Researcher: The target is a bacterial AraC effector-binding domain-containing protein.

Target sequence: MEFKVEKLPRYRFAYVRQVGPYGPGNIQAMERMKRWGAERNLLNHSAILLGIPWDNPETTPPQNCRYDACLVISQDETLDDDTVHIGEISGGDYLVCTIKHTAQAMQQAWAELMPTLQAKGYQIDDRPILERYTGEMLLKEFCEICVPITSLN

Starting minibinder sequence: MEEEKIEELFAEVGELIKEKFKEAEKNGPPFALYQLAFRFFETKEHYKNNPNTDKEKLIKTLEISIETLKAM

Computed backbone of the complex, before any changes:
């Protein structure tokens, strides 16, 4: 399993929001965002999709959890569609892990996170853990887990 | 007493996480399961290193995690 430190830029994005238990509704929100982007020729090989679970699943009742399915857009892109919203997320330092969407890979990444953070001298920051895809990753059933960290030194 | 309940809740959350990975559909598990698993690991390591932490708050956190997993 490969982890790399990346300084992510600020992302400006179009998004749809699901409020309620994390799970199937998140998948539906992402499919809606993908469809919206495809209709506008925004889903190309350089496209960036984000899944943002804003609320901590350990401390937030399931019915109140907010998940944003996001398609990154340029600063110049304007929206004339009231079914999506414009938002942004601040950039910063992340530990990035590329995984297959399998139970084994997810379990392995979970088991390796804290030892890897400790070995590298990082702490998990209180920002959301991001689900990230590029166009090629979608085709190959890979995703990136972006874990926010507070130290690069 | 309270420590025994905490250990039982940790075990229950851990088993539910494993069960949810096994239930994964064709498109893989929901990514939120993955985020919960990372947060759970952090919570477990924190308790291991700080056994005198606020146990009432920890119990509440673990109970919400169970509710989240069951709703997922």
């Amino acid at each position: 399993m490969e982890f790399k430190v990346e300084k992510l830029p600020r992302y400006r994005f179009a998004y749809v929001r699901q409020v309620g238990p994390y799970g199937p509704g998140n998948i539906q929100a992402m499919e809606r965002m993908k469809r919206w982007g495809a209709e506008r020729n925004l889903l190309n090989h350089s496209a960036i999709l984000l899944g943002i679970p804003w609320d901590n699943p350990e401390t937030t009742p399931p019915q109140n959890c907010r998940y944003d399915a996001c398609l990154v857009i340029s600063q110049d892109e304007t929206l004339d569609d009231d079914t999506v919203h414009i938002g942004e997320i601040s950039g910063g330092d992340y530990l990035v892990c590329t995984i297959k969407h399998t139970a084994q890979a997810m379990q392995q990444a979970w088991a390796e996170l804290m030892p890897t953070l400790q070995a590298k001298g990082y702490q998990i920051d209180d920002r959301p853990i991001l689900e990230r895809y590029t166009g090629e990753m979608l085709l190959k059933e890979f995703c990136e887990i972006c874990v926010p960290i507070t130290s690069l030194n | 007493m309270e420590e025994e309940k905490i250990e039982e809740l940790f075990a229950e959350v851990g088993e539910l996480i494993k069960e949810k990975f096994k239930e994964a559909e064709k498109n893989g598990p929901p990514f939120a399961l993955y985020q919960l698993a990372f947060r759970f690991f952090e919570t477990k390591e924190h308790y291991k290193n700080n056994p005198n932490t606020d146990k009432e708050k920890l119990i509440k956190t673990l109970e919400i995690s169970i509710e989240t997993l069951k709703a997922m």

All structures and outcomes here come from computed predictions of the interface, and none from measured affinities.

I'm thinking about Gln35Glu in the binder. Is it worth it?

Modeller: Probably not; binding is predicted to fall sharply. Gln35, on the binder's second helix, rests against the target's Pro57 and Ile129, whereas the variant has no reliable binding pose. Glutamate is almost the same shape, so the likely problem is burying a negative charge against nonpolar side chains.

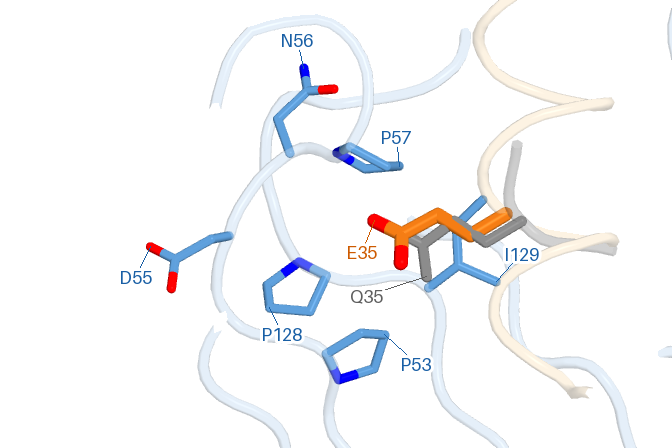
Gln35Glu near the target's Pro57 and Ile129, with the old side chain gray, the new one orange and target residues blue. These views use one predicted model apiece and draw its polar contacts as dashes; the description keeps to bonds found in a majority of the models.

Researcher: Judge Ala32Ile with Tyr34Leu: does binding drop?

Modeller: No, it is predicted to hold steady. Both sit on the second helix. Ile32 keeps alanine's contact with the target's Tyr22 and also reaches Pro53. Leu34 stays against the target's Ile145 but trades Met106 for Trp110. One set of hydrophobic contacts seems to substitute for another, and the starting design remains the reference.

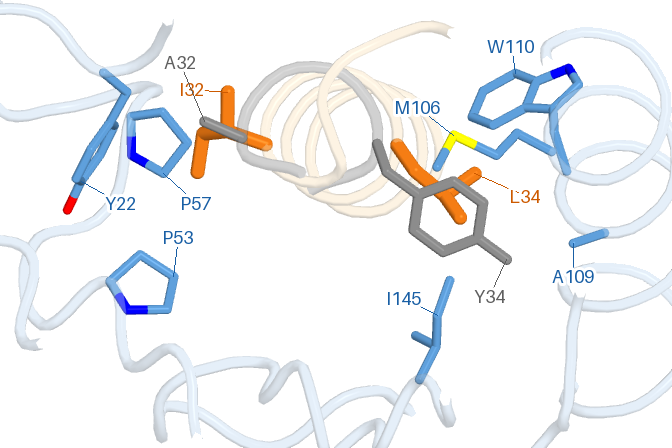
Tyr34Leu and Ala32Ile, with the target's Tyr22, Pro53, Met106, Trp110 and Ile145.

Researcher: So if I introduce Tyr34Trp and Ile64Asn, does binding go down?

Modeller: No, it is expected to stay about level. The larger ring at 34 adds the target's Ile99, Ala109 and Trp110 to Met106 and Ile145. On the third helix, Ile64 lay against the target's Glu58 and Thr59; asparagine instead hydrogen-bonds to the backbone of Pro57, Glu58 and Thr60. The extra contacts bring no net gain, and neither change is kept.

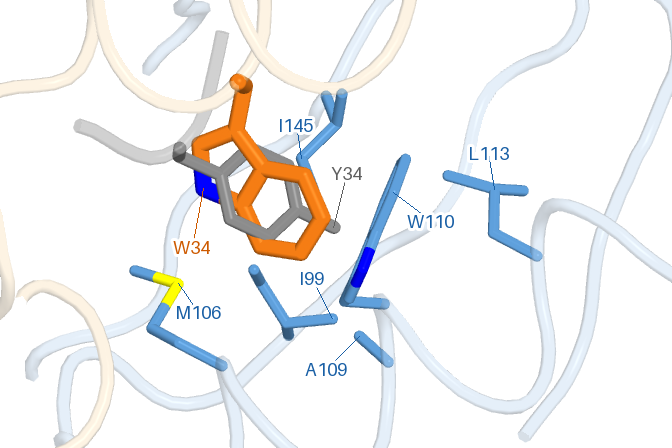
Tyr34Trp among the target's Ile99, Met106, Ala109, Trp110 and Ile145.

Researcher: Characterise the effect of Leu36Asp on binding.

Modeller: Very unfavourable: predicted binding suffers badly. Leu36, on the second helix, covers the target's Pro57 and Glu58, and with aspartate there is no dependable pose. The change presumably removes a nonpolar partner for the proline while setting one acid beside another.

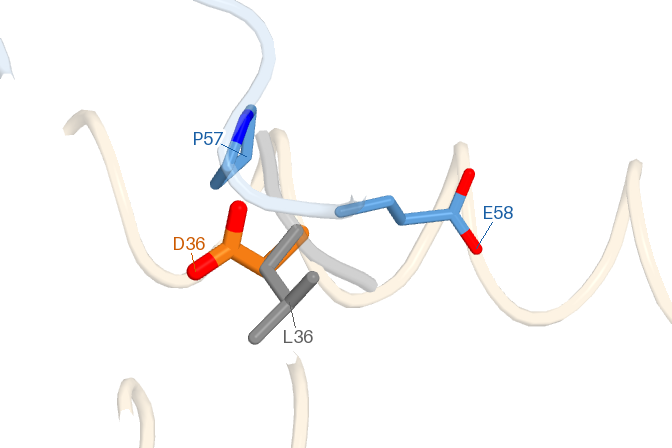
Leu36Asp, laid onto the earlier design's pose, beside the target's Pro57 and Glu58.

Researcher: What does Thr68Asn do to the strength of the complex?

Modeller: It is predicted to strengthen it. Thr68, on the third helix, touches the target's Pro57 and hydrogen-bonds to its backbone. Asparagine preserves that, adds a bond to the backbone of Thr60 and meets Pro62. Its short amide appears well suited to bridging exposed backbone groups in this target loop. This variant becomes the reference.

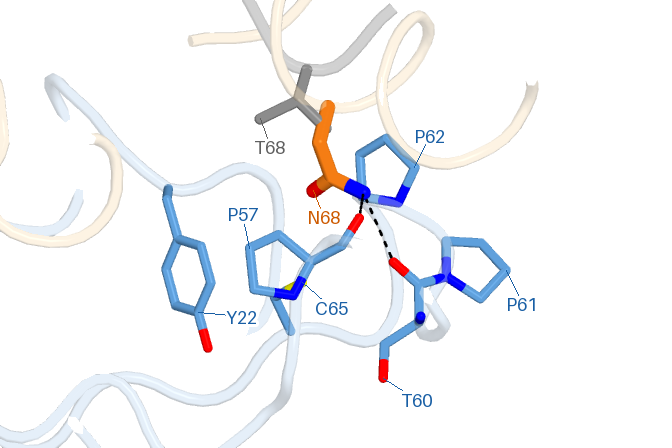
Thr68Asn beside the target's Pro57, Thr60 and Pro62.

Researcher: Predict the outcome of Gln35Glu with Phe40Asp on complex formation.

Modeller: Complex formation is predicted to be disfavoured. In the reference, Gln35 hydrogen-bonds to the target backbone at Pro53, Asp55 and Ile129. Glutamate still lies against Pro57 and Ile129 but keeps only the Ile129 bond. Further along the helix, Phe40 only grazed the target's Glu58, and aspartate puts a like charge close to it. Either new acid could be responsible.

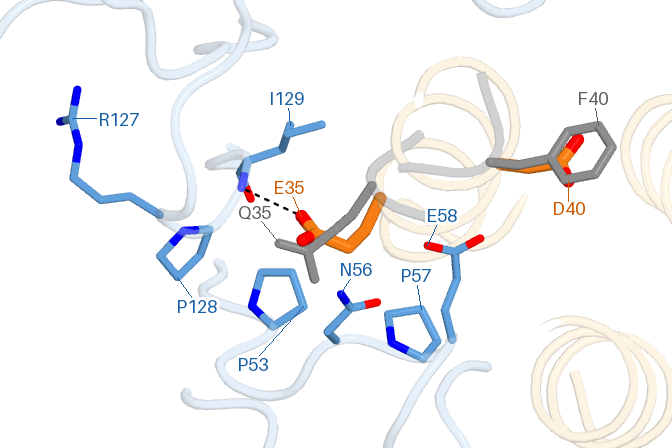
Gln35Glu and Phe40Asp, with the target's Pro53, Pro57, Glu58 and Ile129.

Researcher: Would Asn68Glu be worth making?

Modeller: Probably not; a large loss of binding is predicted. The bridge between the target's Pro57 and Thr60 gives way to a complex with no trustworthy pose. A charged glutamate cannot donate hydrogen bonds to backbone carbonyls as an amide can, which may be part of the cause.

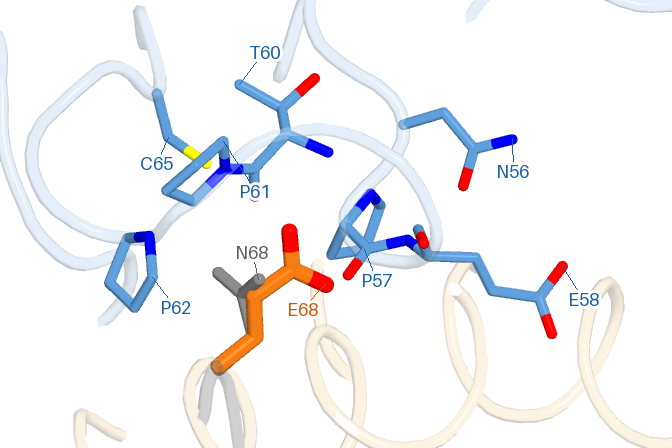
Asn68Glu, laid onto the earlier design's pose, near the target's Pro57, Thr60 and Pro62.

Researcher: Judge Asn27Ser with Asn68Gln: does binding drop?

Modeller: Yes, it drops steeply in the prediction. Position 27, on the first helix, has no lasting target contact with either residue. Gln68 makes the same contacts as asparagine, while elsewhere the binder's Gln35 and Arg39 lose backbone bonds to the target's Pro53 and Asp125. The longer amide might shift the binder, but the contacts don't account for so large a fall, and Ser27 can't be excluded.

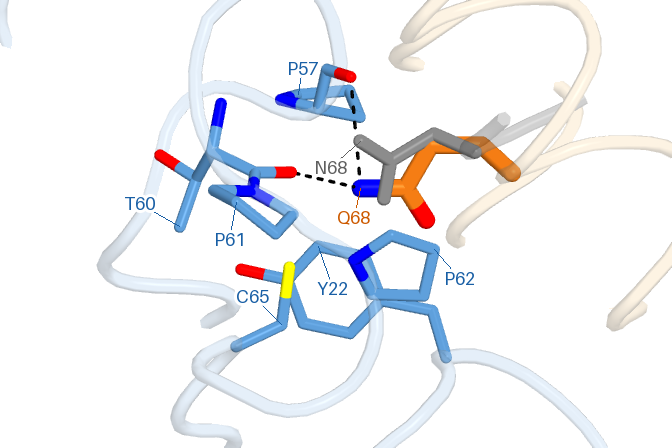
Asn68Gln beside the target's Pro57, Thr60 and Pro62.

Researcher: If I introduce Thr61His and Asn68Phe, does binding go down?

Modeller: Yes, it is predicted to go down a long way. On the third helix, position 61 moves its contact from the target's Glu58 to Thr59. Phe68 lies against the target's Tyr22 and Pro57, but its ring cannot make asparagine's hydrogen bonds. The binder's Ala71 and Met72 also lose Pro62 and Tyr22, suggesting that the helix end is displaced, though neither change is isolated.

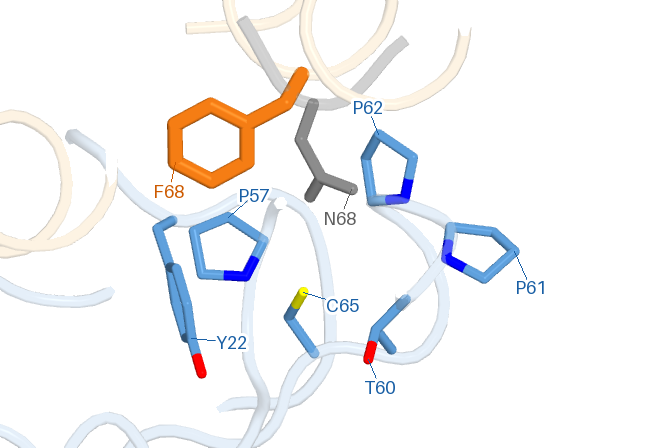
Asn68Phe with the target's Tyr22, Pro57, Thr60 and Pro62.

Researcher: Characterise the effect of Phe31Leu with Ile64Phe.

Modeller: Unfavourable: modelled binding suffers. Phe31, early in the second helix, lies on the target's strand residues Glu131, Cys143 and Ile145. Leucine loses Cys143 but picks up Pro53, Ile129 and Leu130. Phe64 adds the target's Pro61 to the loop contacts isoleucine had. Touching more residues need not mean fitting better, and these contacts don't reveal which change hurts.

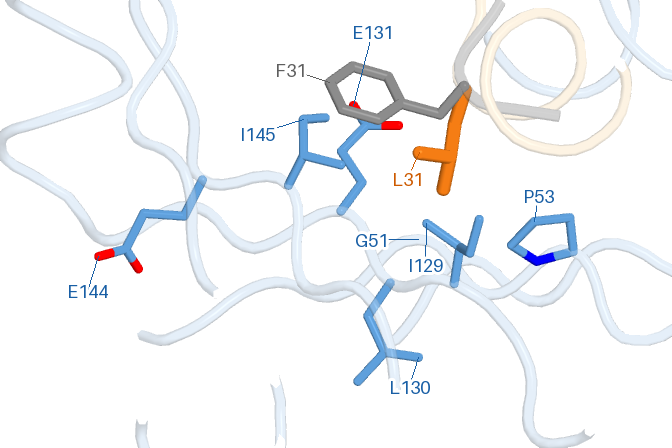
Phe31Leu among the target's Pro53, Ile129, Leu130, Glu131 and Ile145.

Researcher: What do Ser65Tyr and Glu67Trp do to the strength of the complex?

Modeller: They are predicted to weaken it greatly. Both are on the third helix. Ser65 only brushed the target's Pro57 and Glu58, whereas tyrosine leans on Glu58. Trp67 extends glutamate's contact with the target's Pro62 to Pro61 and Gln63. Such bulky rings may sit awkwardly against this loop, but the contacts alone don't explain the loss.

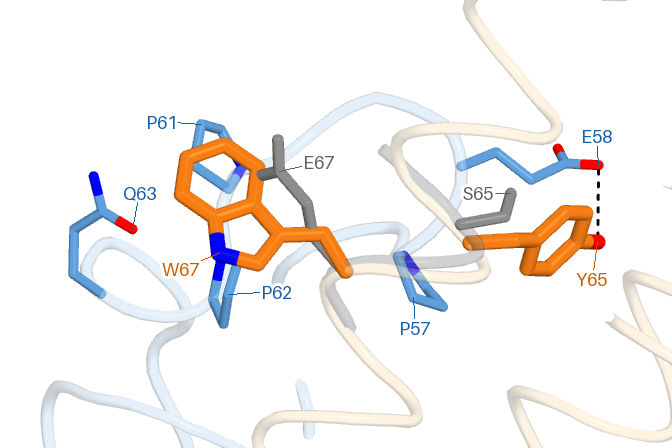
Glu67Trp and Ser65Tyr, with the target's Glu58, Pro61, Pro62 and Gln63.

Researcher: Predict the outcome of Thr43Arg with Asn68Ile.

Modeller: Complex formation is predicted to be strongly disfavoured, and no convincing pose emerges. Thr43, on the second helix, had hydrogen-bonded to the target's Glu58, a partner arginine could in principle suit. Isoleucine has no polar group to replace the backbone bonds of Asn68. That makes it the likelier cause, although the pair can't be separated.

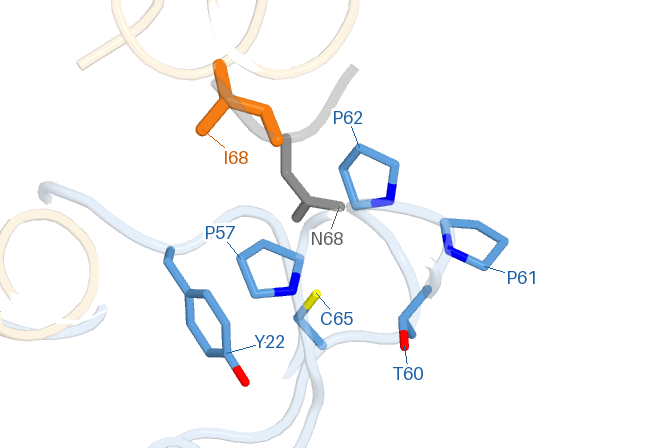
Asn68Ile near the target's Pro57, Thr60 and Pro62.

Researcher: I'm thinking about Ser65Asn. Worth it?

Modeller: Probably not; binding is predicted to fall. Where serine hardly reached the target, asparagine presses against Glu58 and hydrogen-bonds to it. That looks helpful, so the contacts leave the result unexplained. A new hydrogen bond doesn't guarantee a gain, since both partners must give up bonds to water.

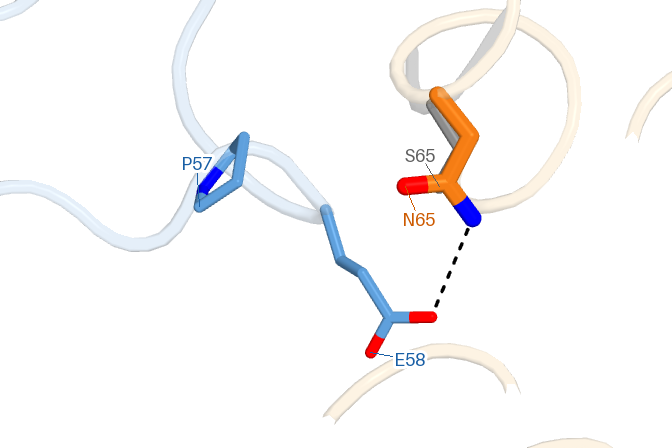
Ser65Asn beside the target's Pro57 and Glu58.

Researcher: Judge Pro30Leu with Ser65Thr: does binding drop?

Modeller: No, predicted binding climbs. In the loop before the second helix, Pro30 rested on the target's Gly23, while leucine just skims Met106. Thr65 settles against the target's Glu58, and the binder's Glu25 gains contact with Ala103. A freer loop or threonine's modest extra bulk might help, but neither can take the credit alone. Both changes join Asn68 in the reference.

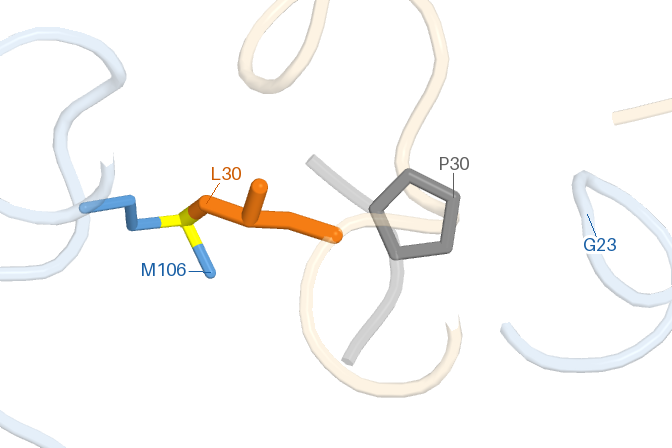
Pro30Leu with the target's Gly23 and Met106.

Researcher: So if I introduce Lys22Thr and Thr43Lys, does binding go down?

Modeller: No, it is expected to hold steady. Position 22, on the first helix, has no persistent target contact before or after. Lys43 replaces threonine's hydrogen bond to the target's Glu58 with a salt bridge, plausibly exchanging one polar interaction for another of similar value. The reference stays as it is.

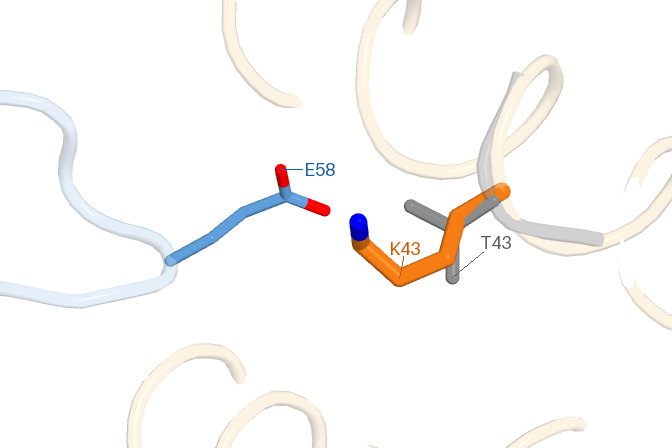
Thr43Lys beside the target's Glu58, with the old binder laid onto the new pose.

Researcher: Characterise the effect of Gln35Leu with Thr61Lys.

Modeller: Favourable: predicted binding improves. Gln35 touched the target's Pro53 and Pro57 and bonded to the Pro53 backbone. Leucine gives up that bond and nestles against Pro53 and Trp110, which suits their nonpolar surfaces. Thr61 merely touched the target's Glu58; lysine forms a salt bridge with it and also reaches Thr59. Either or both could supply the gain, and both enter the reference.

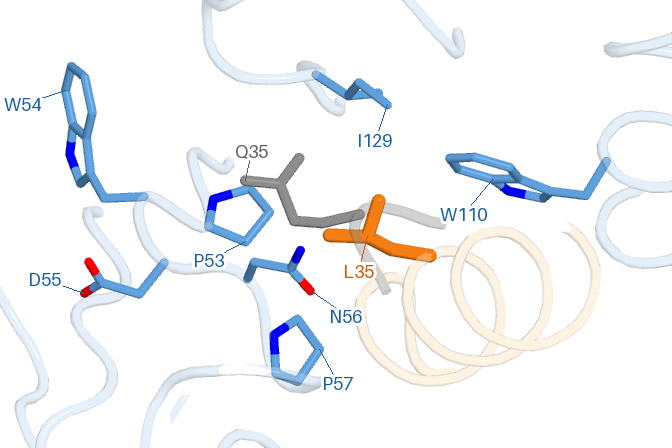
Gln35Leu among the target's Pro53, Pro57, Trp110 and Ile129.

Researcher: What do Pro29His and Tyr34Glu do to the strength of the complex?

Modeller: They are predicted to weaken it. Pro29, in the binder's loop, fits against the target's His101, Thr102, Ala103 and Met106, whereas histidine makes only glancing contacts. Tyr34 lay along the target helix at Met106, Gln107 and Trp110, and glutamate retains just Met106. Both changes thin the packing here, which probably explains the loss, so neither is kept.

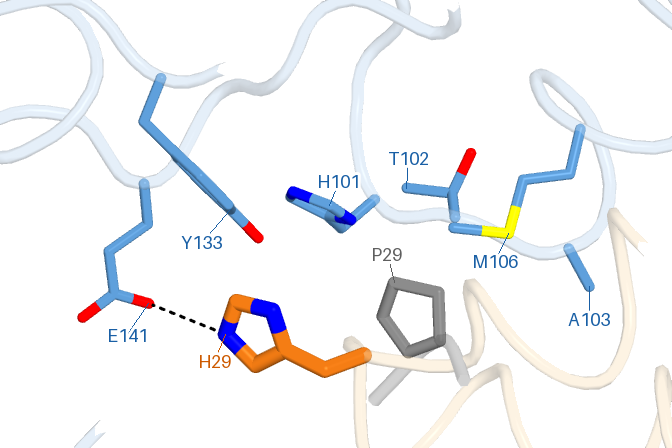
Pro29His near the target's His101, Thr102, Ala103 and Met106.

Researcher: Which design comes out best overall?

Modeller: The one carrying Pro30Leu, Gln35Leu, Thr61Lys, Ser65Thr and Thr68Asn. Its interface is modelled with confidence, and it is predicted to bind far better than the start.

Final sequence: MEEEKIEELFAEVGELIKEKFKEAEKNGPLFALYLLAFRFFETKEHYKNNPNTDKEKLIKKLEITIENLKAM

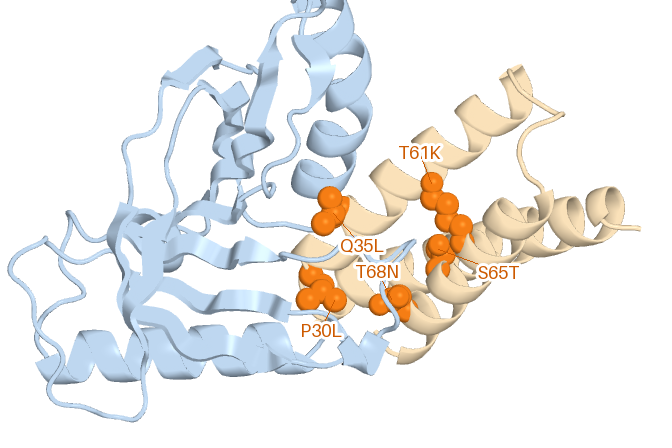
The whole final complex, with the target pale blue, the binder pale orange and side chains that differ from the start as orange spheres.

Researcher: What does this target want from a binder?

Modeller: The predictions favour a hydrophobic face on the second helix. The binder's Phe31, Tyr34, Leu35 and Phe38 gather around the target's Trp110, with Pro29 against Met106 and Leu36 against Pro57. Position 34 appears to accept other large hydrophobic residues, though leucine and tryptophan appear only in paired changes.

At the target loop from Pro57 to Pro62, they favour precise polar contacts. Asn68, bonding to the backbone, is the only improvement traced to a single change, and every variant that replaces it fares far worse. The target's Glu58 is well matched by Lys61, a hydrogen-bonding or positive side chain at 43, and a small residue such as threonine at 65.

The predictions argue against acids at binder positions 35, 36 and 68, and against asparagine at 65. With less certainty, they also discourage acids at 34 and 40, histidine at 29, and bulky rings along the third helix.